# Side-chain replacements in a minibinder against lysozyme

The target is a lysozyme from Alphaproteobacteria.

Target sequence: MELTRDATQMRIPAKHIGVSDAMKETLAQEEGVRLTVYRDVAGYPTVGVGHLVCPEDRLKVGDTISFERALRLLENDLRQAERAVRRLVGDLMLYQHEFDALADLVYNVGEGNVSENESPMLNRAIARGEYRDIARELHYYHAAGAKAKGLVYRSKRREAIFMDAKYEDPRPAGIGVTRLSDA

Starting binder sequence: SRGVAALLLRLYRTGPRPDPDDPEAVAAARAEWFARLRELRERLRPSPEEFEEWAALVEAVFEDFVRS

The two are predicted to dock like this:
Amino acid sequence: MELTRDATQMRIPAKHIGVSDAMKETLAQEEGVRLTVYRDVAGYPTVGVGHLVCPEDRLKVGDTISFERALRLLENDLRQAERAVRRLVGDLMLYQHEFDALADLVYNVGEGNVSENESPMLNRAIARGEYRDIARELHYYHAAGAKAKGLVYRSKRREAIFMDAKYEDPRPAGIGVTRLSDA
Amino acid sequence: SRGVAALLLRLYRTGPRPDPDDPEAVAAARAEWFARLRELRERLRPSPEEFEEWAALVEAVFEDFVRS
């Protein structure tokens, strides 16, 4: 029996789970990659795979980074998301795919937005160990404004990952439509 | 750029790196990366302008890949 694969076969403590390779690819697909620092829709300097530029990066809008640096930023951001998920769930036991979905949530909206104050229903479902209620709460994390369509699909994908371990992109297939690859 | 980002992550992290001083090996590796990009094009059917942007990004990342 392989200890490193326990979360794919049974729920285990979150401290023993990290973001899977399948989820890293899902995150890259959802966030895209940009090697030149730009302002996101909210005006924040962003680069790499959805990395919010911080002062320690010593980067400003218009600066260019290597893909290797983008990957290092992603790995560090993923470690932070992993720690945040572990703080969020405490002793709740998780499958790999449940951990992955919560990591996507934290990566997408930030740990502050999943706190007890900002997400009381999510935190109540976690405290009660009610997995279906946790999955339902993932549905409500939508961006306001012009990007609502794209973020609705991401929330649906996150819920499907949590409930069913289905990592497939739920956006309509490219039946003569290329927007799926651009969104 | 969504599908391209995931493709680049996979290729960069798992692909065999050619000897940068062997131009035939570099050309073969590049051809493999672009074959994978063209497969993605067939699935997602980007506009020609979008595909040109994808190709430019893949080229830039491939150059970093060979140098790293």

All structures and binding effects here are model predictions, and experiments might show something different.

## L57V

Against the target, the L57V form is predicted to perform worse than the running best, here the starting design. Leu57, in the binder's third helix, rests against target Leu35. Valine is also hydrophobic but is a carbon shorter, and it makes no lasting contact, which suggests that this position needs reach. Leu57 stays.

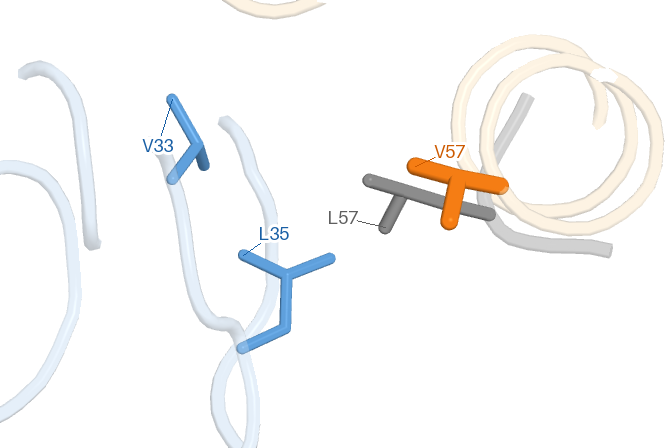
L57V near target Val33 and Leu35, with the old side chain in gray, the new one in orange and target residues in blue. Each close-up shows one of several predicted models, with close polar atoms joined by dashes; the text goes by what most predictions agree on, which may be fewer bonds.

## R2K, L8R, L44V and D64Q

Incorporating R2K, L8R, L44V and D64Q is predicted to reduce affinity sharply. In the running best, binder Arg2 forms a salt bridge with target Glu30, and binder Leu44 grazes target Val177. Binder Leu8 lies against target Phe67, whose backbone is hydrogen-bonded to binder Asp64.

The candidate cannot be placed reliably on the target. A charge beside the target's aromatic ring may be costly, but no single replacement can be blamed, and none is kept.

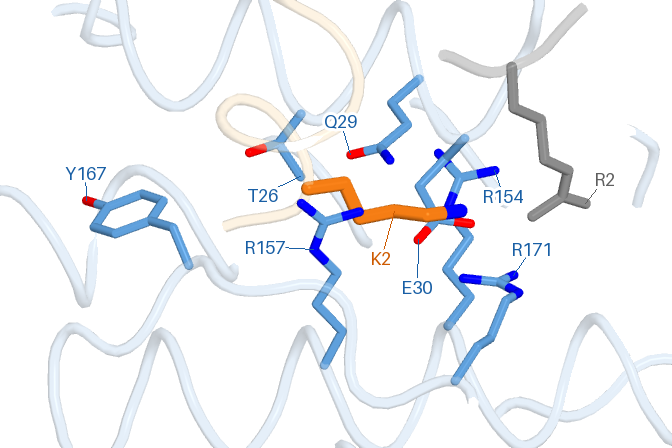
R2K, with the candidate superimposed on the earlier design's pose, near target Gln29, Glu30 and Arg171.

## S68F

For the S68F variant, we'd expect binding to be much weaker than the running best's. Ser68, the binder's C-terminal residue, only brushes target Glu68, and with phenylalanine no dependable binding arrangement emerges. A bulky nonpolar ring may suit that acidic neighbor poorly, though so slight a contact hardly explains the size of the loss. Serine remains.

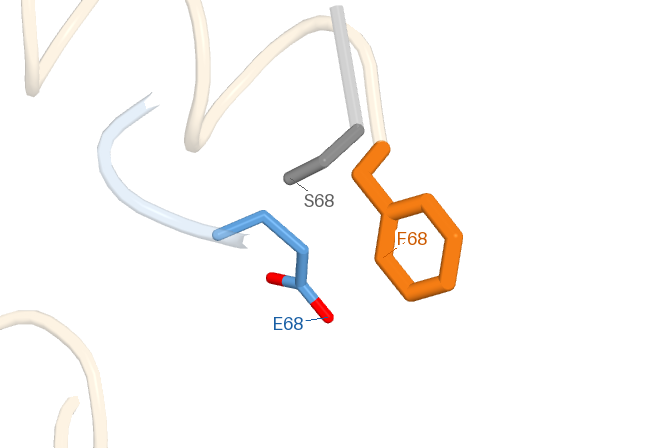
S68F beside target Glu68.

## R45G

The R45G form is predicted to perform better against the target than the running best. Arg45, in the binder's second helix, skims target Gly174, whereas glycine has no persistent partner. Elsewhere, binder Arg2 gains a salt bridge to target Asp169, while also approaching the like charge of target Arg157. The benefit may therefore be indirect. R45G is carried forward.

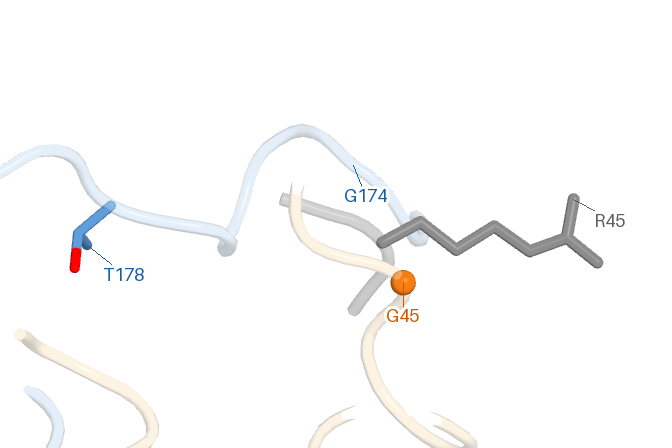
R45G with target Gly174 and Thr178.

## A5G, L9Y, L44V and E59R

Incorporating A5G, L9Y, L44V and E59R is expected to boost affinity. In the binder's first helix, Leu9 lies against target Lys24 and Glu25. Tyrosine keeps those contacts, reaches target Leu71 and hydrogen-bonds to target Asp21. Binder Ala5 sits against target Ala28, Gly32 and Val33, a region that glycine meets only lightly. Binder residue 44 trades a faint contact with target Val177 for one with Gly174, and residue 59 stays out of the interface.

The binder also shifts: its Leu57 gains target Val33, and its Arg2 loses its bonds to target Gln29 and Glu30 but moves clear of Arg157. The tyrosine is a plausible contributor, although this candidate cannot separate the effects. All four replacements enter the running best.

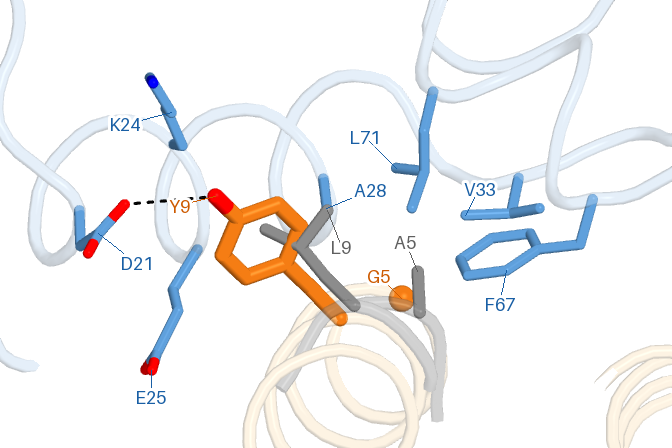
L9Y and A5G among target Asp21, Lys24, Glu25, Ala28, Val33 and Leu71.

## R2M

For the R2M variant, we'd expect binding on par with the running best's. Arg2, in the binder's N-terminal loop, leans on target Gln29 and Arg171, bringing positive charges close together. Methionine retains only a light touch on target Gln29. Lost packing and relieved repulsion may roughly cancel. The running best keeps arginine.

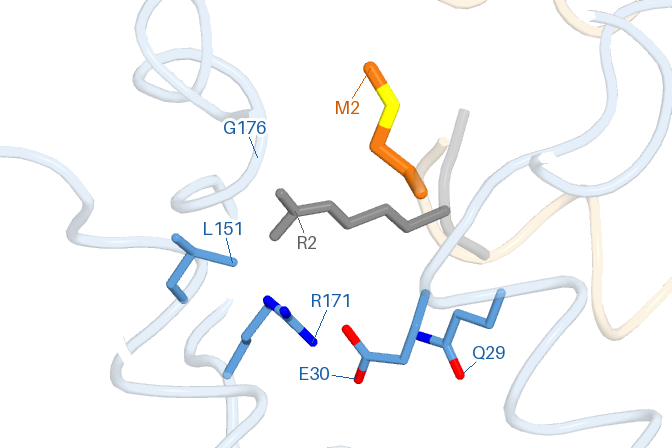
R2M near target Gln29, Glu30 and Arg171.

## E42Y

Against the target, the modelled E42Y form performs on a par with the running best. Neither side chain at this site in the binder's second helix engages the target steadily, which probably explains the tolerance. Binder Arg43 gains a backbone hydrogen bond to target Gly174, without evident benefit. The replacement is not adopted.

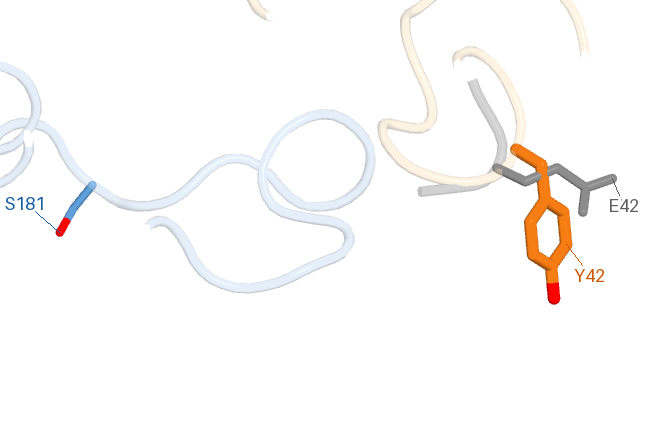
E42Y with target Ser181.

## Y9V

Incorporating Y9V is predicted to reduce affinity greatly. Binder Tyr9 hydrogen-bonds to target Asp21 and lies across Lys24, Glu25 and Leu71. Valine meets only target Ala28, and binder Leu57 also loses target Val33. The short, branched side chain appears unable to span this helical surface, so tyrosine stays.

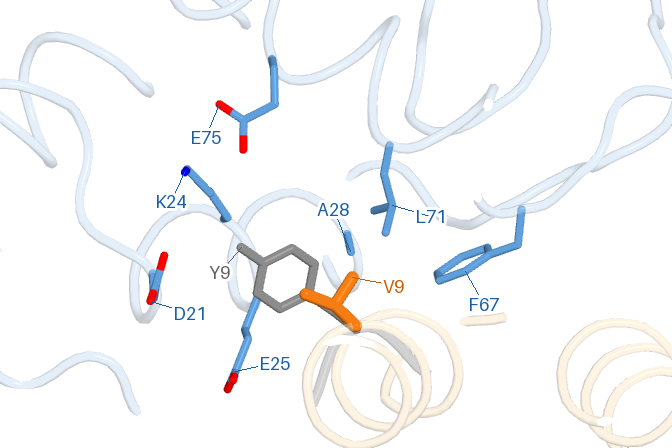
Y9V among target Asp21, Lys24, Glu25, Ala28 and Leu71.

## Y9F

For the Y9F variant, we'd expect far weaker binding than the running best's. Phenylalanine preserves the ring's contacts with target Lys24, Glu25 and Leu71, but lacks the hydroxyl that bonds to target Asp21. Binder Arg13 forms a salt bridge with that aspartate, evidently without making up the loss. Because only the hydroxyl is removed, the comparison points strongly to its hydrogen bond. Tyr9 is retained.

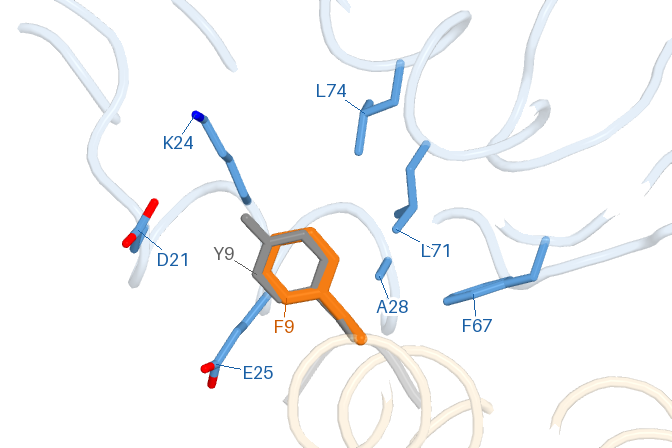
Y9F with target Asp21, Lys24, Glu25 and Leu71.

## L8F

The L8F form is computed to perform much worse against the target than the running best. Leu8, in the binder's first helix, makes glancing contact with target Phe67. Aromatic rings can pair favorably, yet this candidate has no trustworthy placement. The larger, more rigid side chain may simply not fit. Leucine stays.

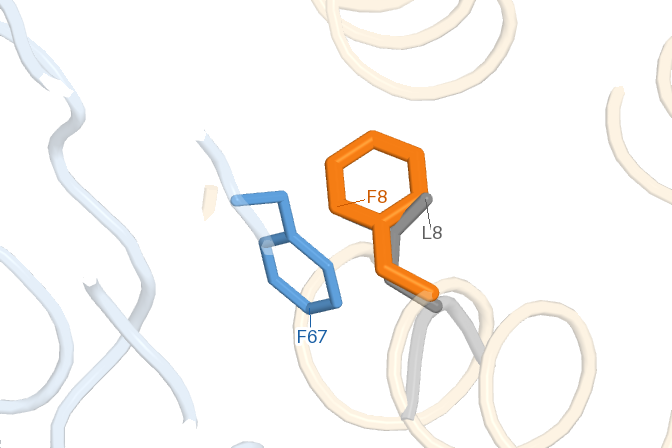
L8F beside target Phe67.

## S47W

Incorporating S47W is expected to reduce affinity. Ser47, in the loop between the binder's second and third helices, has no regular target partner. Tryptophan settles against target Arg179, and binder Arg2 moves away from the charge of target Arg171. These seemingly favorable changes do not explain the loss; perhaps the loop prefers a small polar residue. Serine is kept.

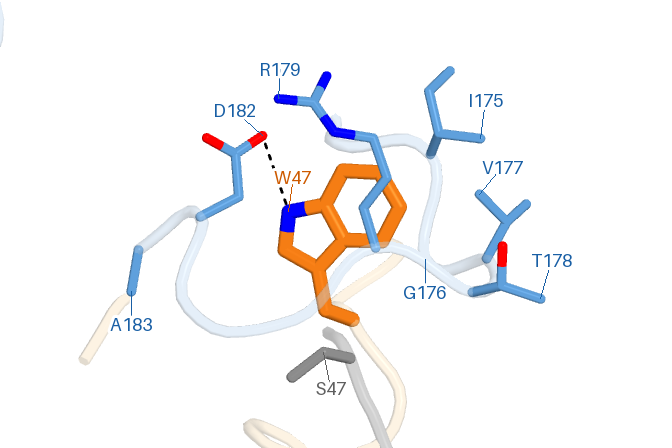
S47W near target Val177, Thr178 and Arg179.

## Y9N

For the Y9N variant, we'd expect binding to be much weaker than the running best's. Its position on the target is uncertain, so no new contacts can be read. Asparagine can donate a hydrogen bond, but it is probably too short to reach target Asp21 as tyrosine does, and it has no ring to cover the neighboring surface. Binder Tyr9 remains.

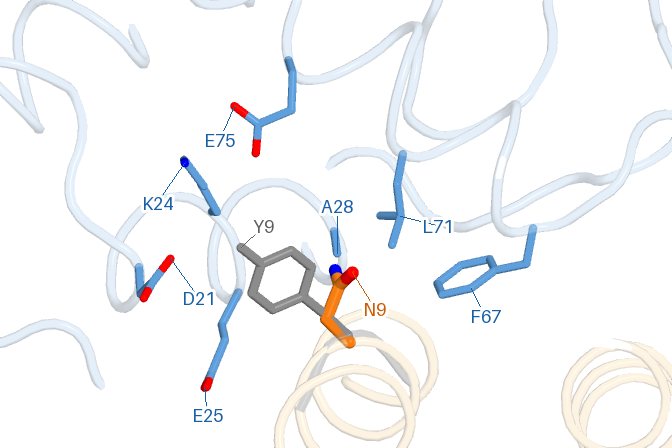
Y9N, overlaid on the earlier design's pose, with target Asp21, Lys24, Glu25 and Leu71.

## G5F, A6N, L8V and D64L

Against the target, the form carrying G5F, A6N, L8V and D64L is predicted to perform far worse than the running best. Beforehand, binder Gly5 skims target Ala28, Gln29 and Val33, binder Ala6 rests on target Glu25, and binder Leu8 and Asp64 meet target Phe67. Afterward, no reliable complex emerges.

Phenylalanine may crowd the close approach of the first helix, and leucine's side chain cannot accept the hydrogen bond that aspartate does. Neither explanation is isolated here, and the whole set is dropped.

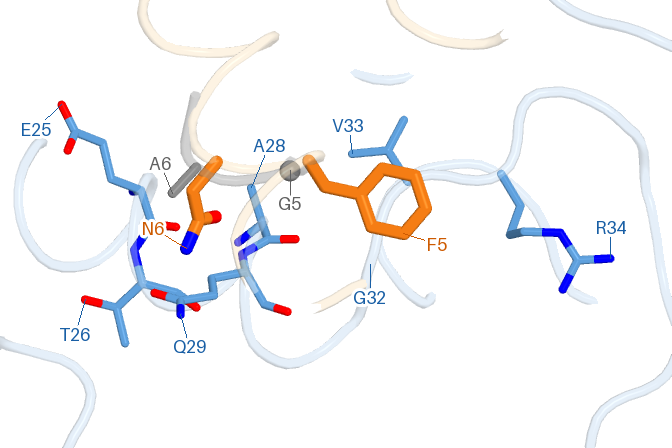
G5F and A6N, superimposed on the earlier design's pose, near target Glu25, Ala28, Gln29 and Val33.

## L57S

Incorporating L57S is predicted to reduce affinity severely. Binder Leu57 now nestles against target Val33 and Leu35, and small, polar serine holds on to neither. Together with L57V, this suggests that the patch needs a hydrophobic side chain of sufficient length. Leucine is retained.

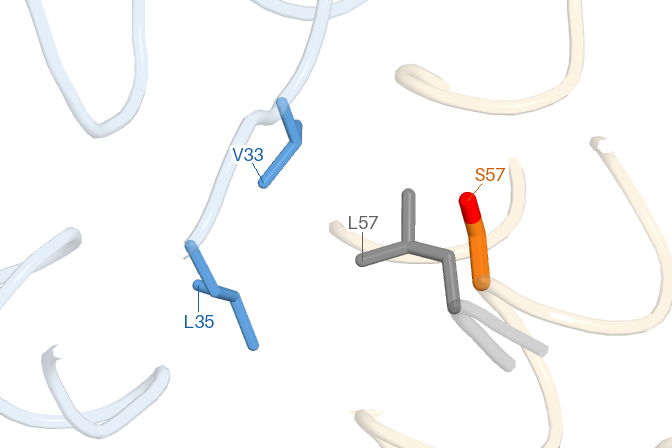
L57S beside target Val33 and Leu35.

## V4P

For the V4P variant, we'd expect binding to be stronger than the running best's. Residue 4 lies just before the binder's first helix, and neither valine nor proline contacts the target consistently. The gains appear nearby: binder Ser1 makes a backbone hydrogen bond with target Glu30, while binder Arg2 and Arg13 form salt bridges with target Asp169 and Asp21, respectively. Proline restricts the backbone and often suits the start of a helix, so it may hold this segment in a useful shape. V4P joins the running best.

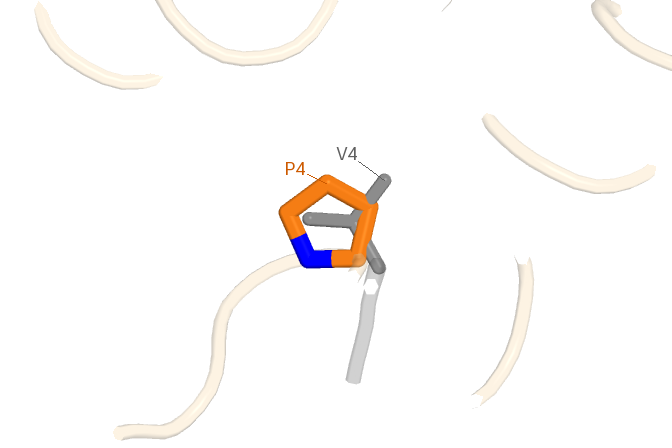
V4P, with no target residue near enough to be drawn.

## L8V

The L8V form is predicted to perform on a par with the running best. Valine sits more fully against target Phe67 than leucine does, and binder Tyr9 adds a contact with target Ala28, but there is no clear net gain. Set beside L8F, this suggests that the site tolerates a smaller aliphatic group better than an aromatic one. Leu8 stays.

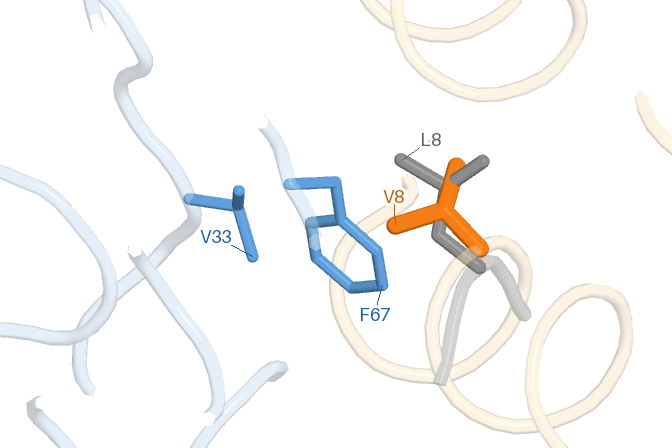
L8V with target Val33 and Phe67.

## E50N

Incorporating E50N is expected to reduce affinity steeply. Glu50, in the binder's third helix, only grazes target Val177, yet the asparagine candidate cannot be positioned with confidence. The contacts do not account for this. Asparagine's lower helix propensity or the loss of negative charge might. Glutamate is kept.

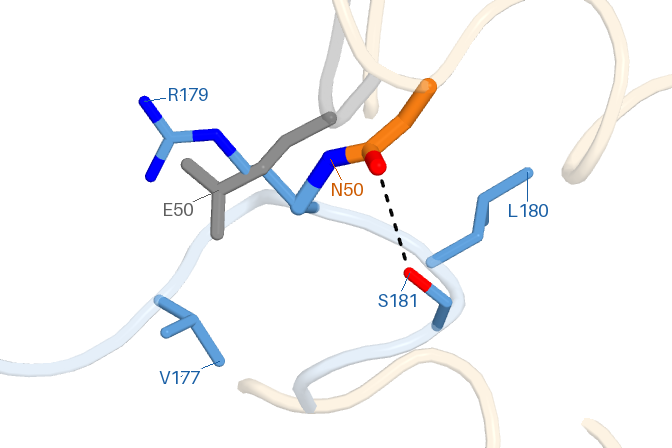
E50N near target Val177, Arg179, Leu180 and Ser181.

## The resulting design

The best design overall is the V4P candidate, which carries V4P, A5G, L9Y, L44V, R45G and E59R. It is predicted to bind far better than the starting design, and its interface is modelled with confidence.

Final binder sequence: SRGPGALLYRLYRTGPRPDPDDPEAVAAARAEWFARLRELRERVGPSPEEFEEWAALVRAVFEDFVRS

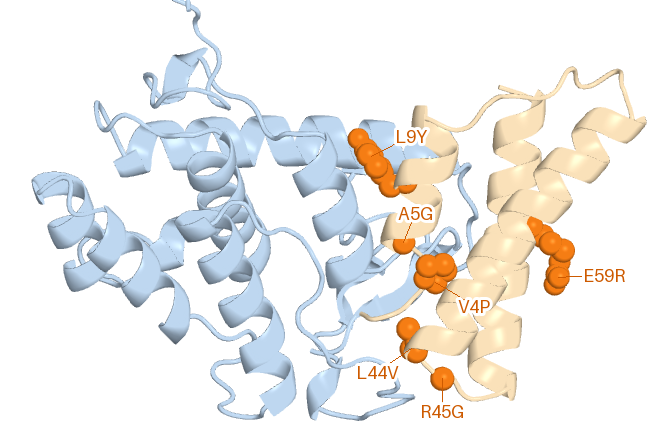
The whole final complex, with the target in pale blue, the binder in pale orange and side chains that differ from the start as orange spheres.

## What this target wants from a binder

The predictions favor an interface carried by the binder's first and third helices. Position 9 wants tyrosine, with its ring across target Lys24, Glu25 and Leu71 and its hydroxyl bonded to Asp21. Position 57 wants a hydrophobic side chain with leucine's reach toward target Val33 and Leu35.

Around these anchors, binder Arg10 and Arg13 pair with target Glu25 and Asp21, while binder Tyr12, Val61 and Asp64 gather at target Phe67, though none is tested alone. Proline at binder position 4 and glycine at 45 are also favored, apparently indirectly.

The predictions argue against removing the hydroxyl at binder position 9, shortening 57, placing phenylalanine at 8 or 68, and introducing tryptophan at 47 or asparagine at 50. A residue that makes little contact with this target is not necessarily free to change.